Researcher: The target is a lipocalin/cytosolic fatty-acid binding domain-containing protein from oysters (Ostreidae), or possibly one domain of it: MEEIKSKFEGNWECIKKENVEGFLEALGINVIKRKAAAQFNPKLLISVGNGCVKVVRKMPIKEITNEFKLDDEIDVNDDDHKYKAKLTYSDGKMTLCLRAVDGKSKDNTIVREIEGDNLVQTATCNGVTAKTTFKKC

The starting design is a 73-residue minibinder: SVQKRLVRLGLEFFYNFPVKDEFGDKFSEVFEDAEKLGKFLLDMIQYNYDNSTNEQDKKFYLEYLKRVKEIMQ

In silico complex, binder last:
């Protein structure tokens, strides 16, 4: 928990996106939502305390908050896609495994790690990977 | 242009709010026609308003309806 706090805690703004539309297509997300995701940049607000990692995904109008205890499975509802989600930490990487439970969504994995001064997020579904780079703000 | 402003607003709405997949297809069909796009956006946002149980979202939907009407005037 101390390493996660020292490396990941803070406010992060998106500076680069790679293949986000391809990843969202692999997830089965409709074309308009995929185009919107290419145009708009979220912020990540990460805080660590009381044995929890809190992740806020801040969008232009709304924000989504999830709070994780490492290795614990929680329920996540993301834009009407329902998952069992588990956060793990190893070798400098925060890995979020999302197992679909609604019969329509697809499993995916999000890995966050620090590269230099940046947070690099890689999201993978069925072998299709998106990369999003954030800088601390 | 009116069309570009409506497209931008529509993309913002799709990004932030739950919308039925069929609305994505309809958006693509009317994309280049500002009058049809404006009418589509009003219908879609009204549908979301009528079917939402989230009071904060309903306030946003009323604001979006106003914004579409202002762009189309």
């Amino acid at each position: 928990m101390e390493e996660i706090k020292s490396k990941f805690e803070g406010n992060w703004e998106c500076i680069k996106k790679e293949n986000v539309e391809g990843f969202l297509e692999a997830l089965g997300i409709n074309v308009i939502k995929r185009k919107a995701a290419a145009q708009f940049n979220p912020k990540l607000l990460i805080s660590v305390g009381n044995g929890c990692v809190k992740v806020v995904r801040k969008m232009p109008i709304k924000e989504i908050t999830n709070e994780f205890k490492l290795d614990d499975e929680i329920d996540v509802n993301d834009d009407d896609h329902k998952y069992k989600a588990k956060l793990t930490y190893s070798d400098g990487k925060m890995t979020l495994c999302l197992r679909a439970v609604d019969g329509k969504s697809k499993d995916n994995t999000i890995v966050r790690e620090i590269e230099g001064d940046n947070l690099v997020q890689t999201a993978t579904c069925n072998g299709v990977t998106a990369k999003t780079t954030f800088k601390k703000c | 242009s009116v069309q570009k402003r409506l497209v931008r607003l529509g993309l913002e709405f799709f990004y932030n709010f739950p919308v039925k997949d069929e609305f994505g297809d309809k958006f693509s069909e009317v994309f280049e026609d500002a009058e049809k796009l404006g009418k589509f956006l009003l219908d879609m946002i009204q549908y979301n308003y009528d079917n939402s149980t989230n009071e904060q979202d309903k306030k946003f939907y009323l604001e979006y309806l106003k914004r579409v009407k202002e762009i189309m005037q």

Where do they meet?

Modeller: Binder helix 1 lies against target Ile32, Lys33, Ala36, Ala37 and Phe40, and reaches the target loop from Met59 to Lys62. Binder helix 2 meets target Asn30 and Ile32, while helix 4 meets target Ile61 and Lys62. Every structure and binding outcome here comes from computation, not experiment.

Researcher: What happens with methionine in place of Leu11 and leucine in place of Ser28 in the binder?

Modeller: The modelled interface improves, and this candidate becomes the baseline. On helix 1, Leu11 touches only target Ala36, whereas the longer, flexible methionine also reaches Lys35 and Gln39. On helix 2, serine only grazes target Val31 and Ile32, while leucine settles against these nonpolar side chains. Either substitution could contribute.

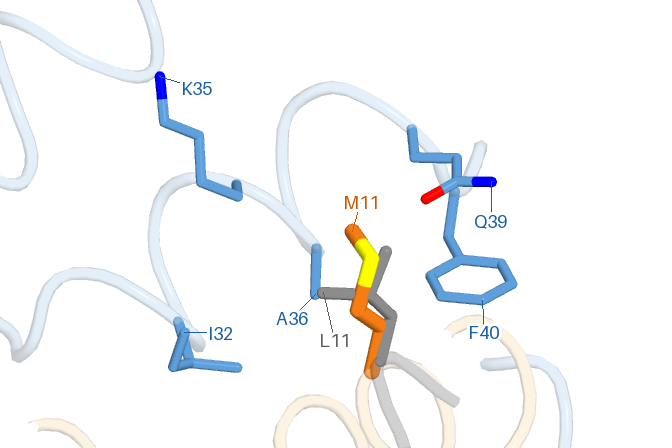
Methionine in place of Leu11 near target Lys35, Ala36 and Gln39, with the old side chain gray, the new one orange and target residues blue. In every panel, a dashed line is a polar contact in that particular model; a bond that most other predictions lack is treated as absent in the text.

Researcher: And tyrosine in place of Phe60, on helix 4?

Modeller: It is predicted to be harmless but no help, so the baseline stays. Both rings rest on target Ile61, and tyrosine's added hydrogen bond to that residue's backbone brings no evident benefit.

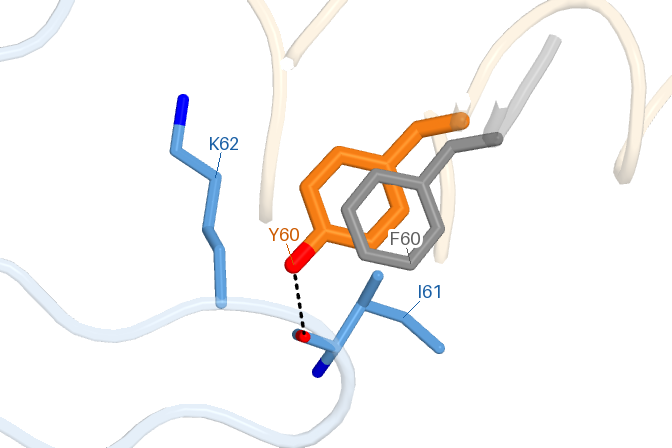
Tyrosine in place of Phe60, beside target Ile61 and Lys62.

Researcher: What about tyrosine in place of both Met11 and Asp57?

Modeller: Computed binding goes down. Tyr11 keeps methionine's contacts and adds target Ile32. On helix 4, however, Asp57's salt bridge to target Lys62 gives way to a hydrogen bond, and binder Phe17 loses touch with that lysine. The lost charge pairing may be the cost.

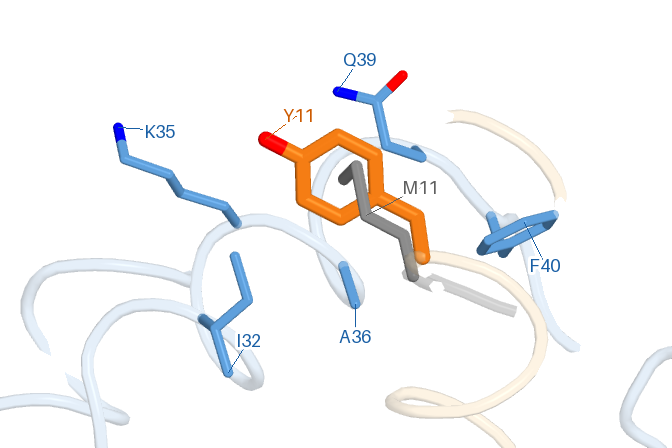
Tyrosine in place of Met11, near target Ile32, Lys35, Ala36 and Gln39.

Researcher: And tyrosine in place of Asp57 alone?

Modeller: The predicted effect is negative, so Asp57 stays. Tyrosine lies against target Lys62 and hydrogen-bonds to it, but the salt bridge is gone and binder Phe17 leaves target Ile61 and Lys62. On this baseline, the neutral ring apparently fails to repay those losses.

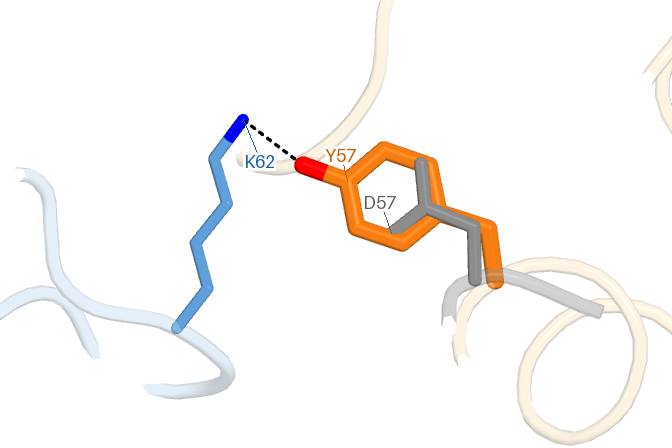
Tyrosine in place of Asp57, beside target Lys62.

Researcher: Take glutamine in place of Asn16, aspartate in place of Pro18 and tyrosine in place of Phe60.

Modeller: This candidate is predicted to bind more tightly, and all three substitutions enter the baseline. At the end of helix 1, Asn16 engages only target Ile61. Glutamine, a carbon longer, hydrogen-bonds to the backbone of target Ile61 and Lys62 and lies against Met59, Pro60 and Lys62. In the following binder loop, Asp18 meets target Asp79, which proline only brushes, though it sits near the like charge of target Asp80. Tyr60 adds contact with target Lys62. This comparison cannot divide the credit.

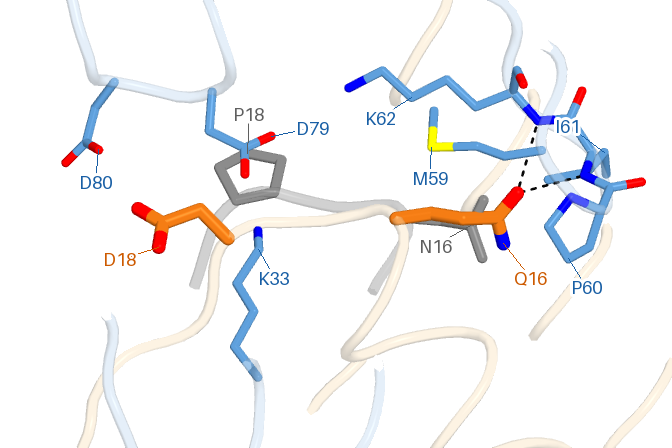
Glutamine in place of Asn16 and aspartate in place of Pro18, with target Met59 to Lys62, Asp79 and Asp80.

Researcher: How about alanine in place of Asp18 and leucine in place of Asp21?

Modeller: The modelled interface deteriorates sharply, and the binder cannot be placed reliably. In the baseline, Asp18 touches target Asp79, and Asp21 on helix 2 hydrogen-bonds to target Asn30. Nonpolar side chains may suit these polar partners poorly, but there are no trustworthy new contacts to check.

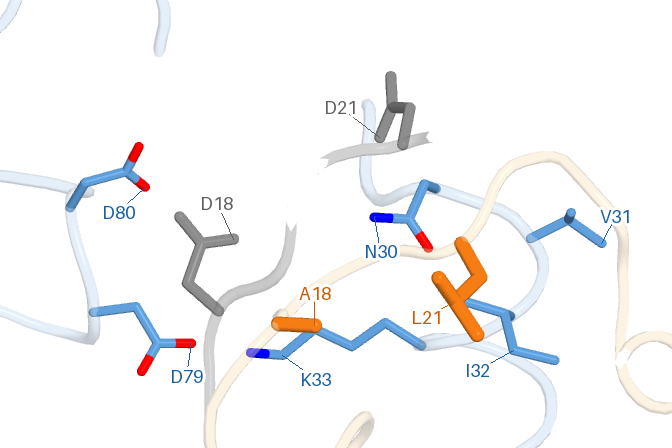
Alanine in place of Asp18 and leucine in place of Asp21, overlaid on the earlier design's pose near target Asn30, Lys33 and Asp79.

Researcher: Leucine in place of Arg8, with aspartate in place of Gln16?

Modeller: Computed binding goes down steeply. Arg8 on helix 1 leans on target Phe40, which leucine hardly reaches. Asp16 keeps the hydrogen bonds to the target backbone but no longer nestles against Met59 or Lys62. Shorter reach at either position could be responsible.

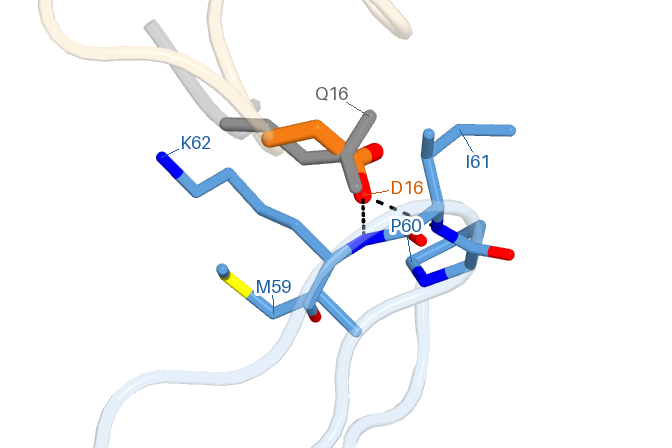
Aspartate in place of Gln16, beside target Met59 to Lys62.

Researcher: What of tryptophan in place of Phe14 and glycine in place of Phe17?

Modeller: The pair is predicted to be very harmful, and no dependable bound arrangement emerges. Phe14 on helix 1 ordinarily covers target Ile32, while Phe17 in the loop touches target Ile61 and Lys62 and hydrogen-bonds through its backbone to Lys33. Tryptophan might crowd the site and glycine might loosen the loop, but that is conjecture.

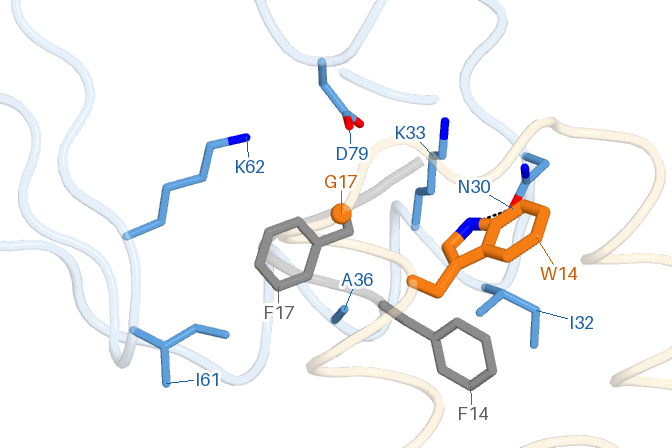
Tryptophan in place of Phe14 and glycine in place of Phe17, with target Ile32, Lys33, Ile61 and Lys62.

Researcher: Suppose we have glutamate in place of both Arg8 and Gln16.

Modeller: The predicted effect is strongly negative. Glu8 leaves target Phe40 and finds no lasting partner. Glu16 retains the hydrogen bonds to the target backbone but loses the close fit against Met59 and Lys62. Glutamate is about glutamine's size, so its charge may matter, although the loss at position 8 clouds that reading.

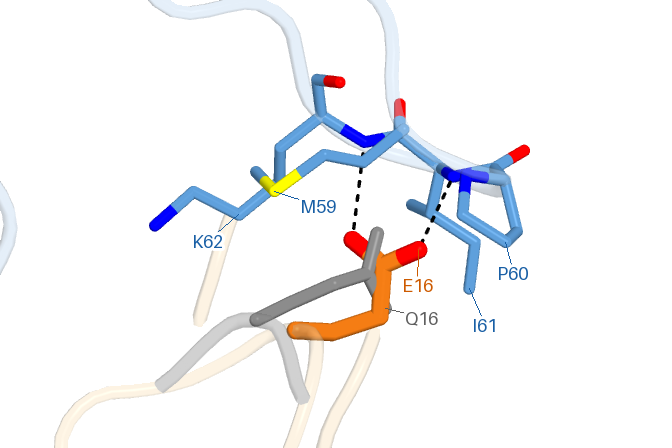
Glutamate in place of Gln16, beside target Met59 to Lys62.

Researcher: And glutamate in place of Asp21, plus phenylalanine in place of Tyr64?

Modeller: That candidate is predicted to bind much more weakly. Glu21 touches target Asn30 without aspartate's hydrogen bond, perhaps because the extra length spoils the geometry. On helix 4, Phe64 still meets target Ile61, though binder Phe17 no longer does. The contacts reveal no role for the missing hydroxyl.

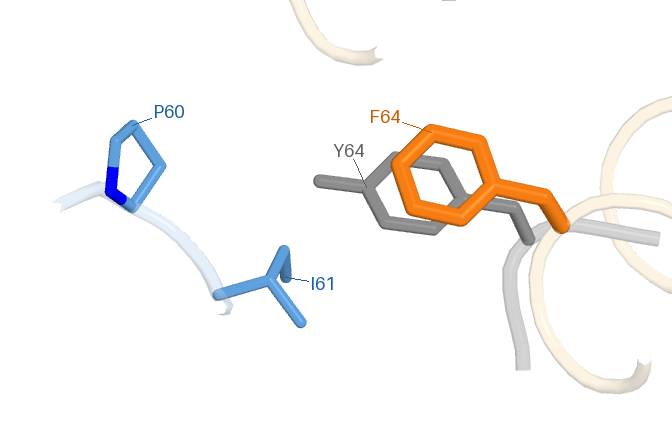
Phenylalanine in place of Tyr64, near target Pro60 and Ile61.

Researcher: Consider tyrosine in place of Phe17, with glutamate in place of both Asp18 and Asp57.

Modeller: The modelled interface deteriorates greatly. Tyr17 loses target Ile61, Glu18 only skims target Asp79, and Glu57 forms no salt bridge with target Lys62. Preserving charge or an aromatic ring seems insufficient when the shapes change.

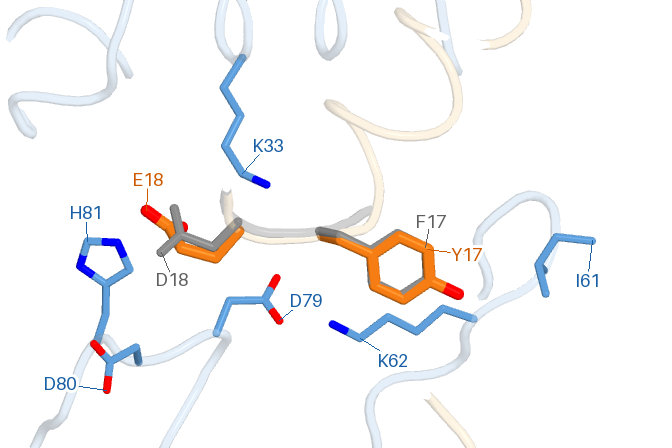
Glutamate in place of Asp18 and tyrosine in place of Phe17, with target Lys33, Ile61, Lys62 and Asp79.

Researcher: What does leucine in place of both Met11 and Tyr60 do?

Modeller: Computed binding goes down. Met11 spans target Ile32, Lys35, Ala36, Gln39 and Phe40 in this baseline, but leucine reaches only Ala36. Leu60 keeps target Ile61 and gives up Lys62. Both cover less of the target, a plausible cause.

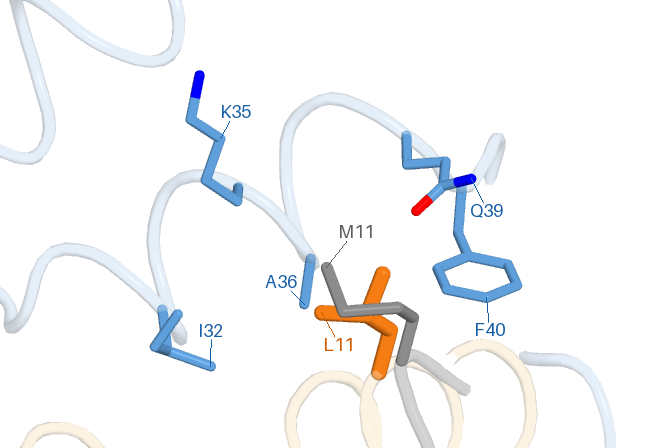
Leucine in place of Met11, near target Ile32, Ala36 and Gln39.

Researcher: And tyrosine in place of Met11 by itself?

Modeller: The predicted effect is neutral, and Met11 stays. Tyrosine covers the same target patch apart from Phe40, suggesting that reach matters more here than a particular side chain.

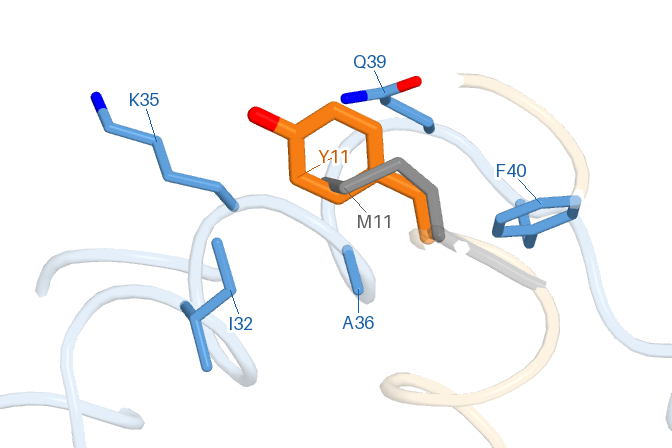
Tyrosine in place of Met11, near target Ile32, Lys35, Ala36, Gln39 and Phe40.

Researcher: How does asparagine in place of Glu12 fare alongside proline in place of Asp18?

Modeller: The combination is predicted to be harmful. Glu12 on helix 1 rests against target Phe40 and Pro60, which the shorter asparagine only brushes. Pro18 touches target Asp80 instead of Asp79, and binder Asp21 loses its hydrogen bond to target Asn30. Neither substitution can be singled out.

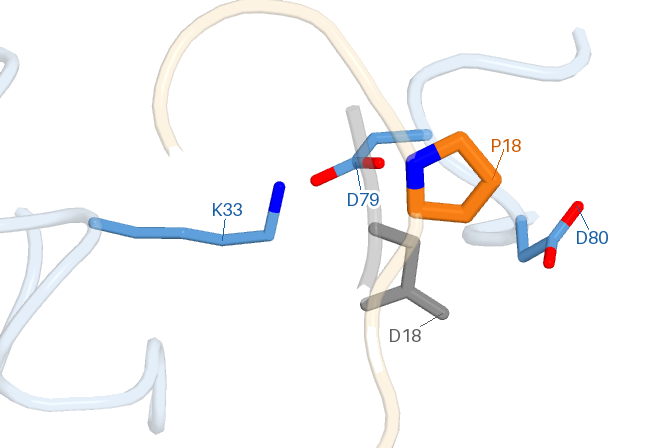
Proline in place of Asp18, with target Lys33, Asp79 and Asp80.

Researcher: What about just asparagine in place of Gln16?

Modeller: Computed binding goes down a long way. Asparagine holds target Ile61 but loses Met59, Pro60 and Lys62, and binder Phe17 loses its backbone hydrogen bond to target Lys33. This isolates position 16: the amide is the same, so glutamine's extra length probably lets it fit the target loop.

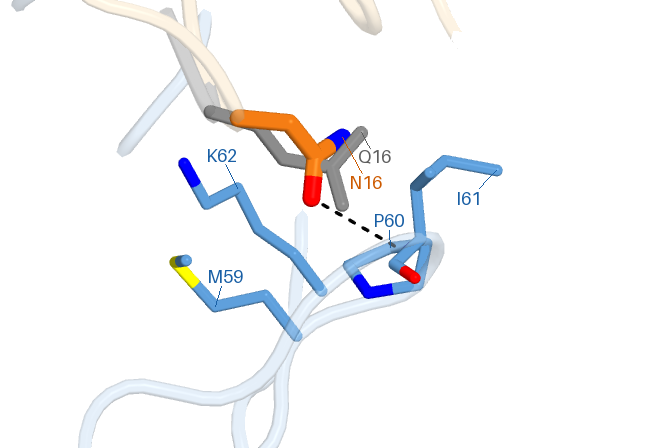
Asparagine in place of Gln16, beside target Met59 to Lys62.

Researcher: Serine in place of Glu12, and phenylalanine in place of Tyr60?

Modeller: This candidate is predicted to bind more weakly. Serine keeps target Phe40 but loses Pro60, and phenylalanine keeps target Ile61 but loses Lys62. The two rings perform alike on an earlier baseline, which hints at serine as the cause without establishing it.

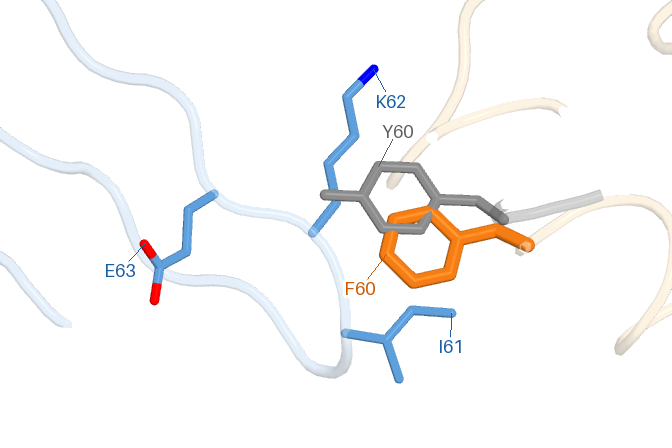
Phenylalanine in place of Tyr60, near target Ile61, Lys62 and Glu63.

Researcher: What follows from threonine in place of Met11 and isoleucine in place of Tyr64?

Modeller: The modelled interface deteriorates severely. Short, branched threonine retains only target Ala36 and Phe40, consistent with a need for reach. Ile64 still touches target Ile61, so the contacts say little about the cost of removing that ring.

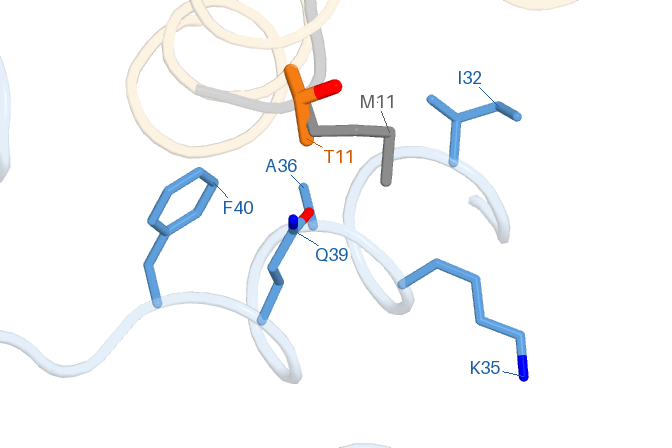
Threonine in place of Met11, near target Lys35, Ala36, Gln39 and Phe40.

Researcher: And tyrosine in place of Asp57 on the present baseline?

Modeller: It is predicted to be helpful, and it is carried forward. The salt bridge goes, but the ring lies against target Lys62 and Asp79 and hydrogen-bonds to the backbone of Asp79. Binder Asp18 gains a hydrogen bond to target His81, and Gln16 gains one through its own backbone to target Lys62. In the earlier candidates, Tyr57 never reaches Asp79. The intervening substitutions at 16, 18 and 60 presumably make the trade worthwhile.

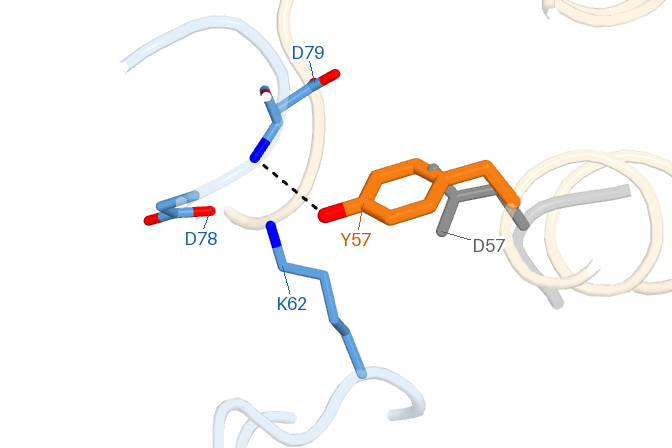
Tyrosine in place of Asp57, with target Lys62, Asp78 and Asp79.

Researcher: What about methionine in place of Phe14 and tryptophan in place of Gln16?

Modeller: The predicted effect is heavily negative, leaving the binder's placement uncertain. The pair removes the ring on target Ile32 and the amide that bonds to the backbone of target Ile61 and Lys62. Bulky tryptophan probably cannot mimic that amide, though either substitution may be at fault.

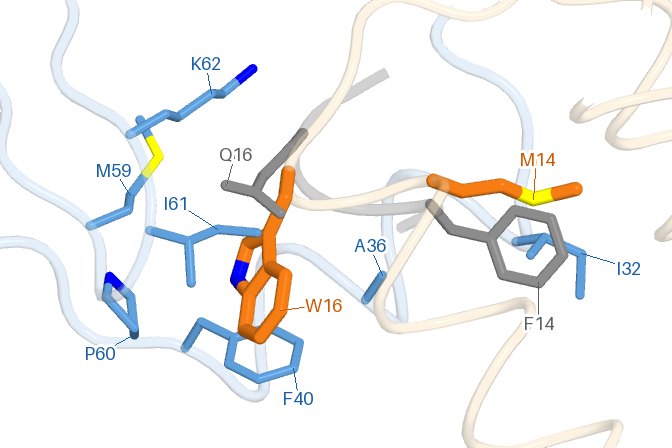
Tryptophan in place of Gln16 and methionine in place of Phe14, with target Ile32 and Met59 to Lys62.

Researcher: Which design comes out best overall?

Modeller: The one carrying Met11, Gln16, Asp18, Leu28, Tyr57 and Tyr60. Its interface is modelled with confidence, and it is predicted to bind far more tightly than the start: SVQKRLVRLGMEFFYQFDVKDEFGDKFLEVFEDAEKLGKFLLDMIQYNYDNSTNEQYKKYYLEYLKRVKEIMQ

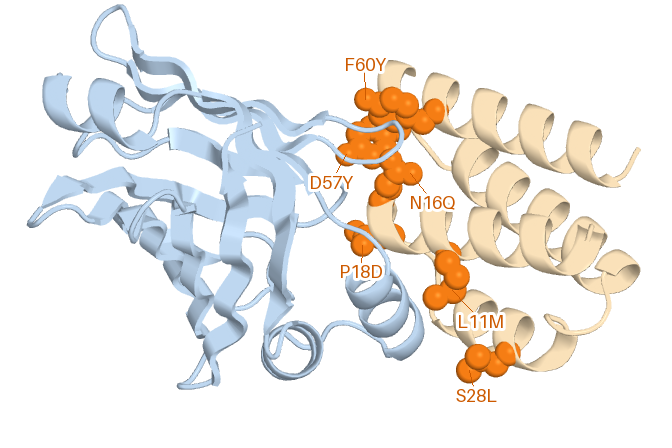
The whole final complex, with the target pale blue, the binder pale orange and side chains that differ from the start as orange spheres.

Researcher: So what does this target want from a binder?

Modeller: The predictions favor a helix 1 that covers the target from Ile32 to Phe40 and grips the loop from Met59 to Lys62. The clearest preference is glutamine at binder position 16, a neutral amide long enough to fit along that loop. Position 11 suits a far-reaching side chain, methionine or tyrosine. Binder Arg8 and Glu12 lie on target Phe40, Phe14 and Phe27 cover target Ile32, and Tyr15 spans both target regions, although Tyr15 and Phe27 are never varied.

On helix 4, the predictions favor aromatic rings at 60 and 64 against target Ile61, and tyrosine at 57 when it can also reach target Asp79. Otherwise, aspartate paired with target Lys62 does better there. They also favor keeping binder Phe17, Asp18 and Asp21, though that evidence comes from combined substitutions.

Above all, they argue against shortening Gln16. With less certainty about individual causes, they also disfavor acidic or bulky residues at 16, shorter side chains at 8, 11 and 12, replacing Phe14, and lengthening the interface aspartates to glutamate.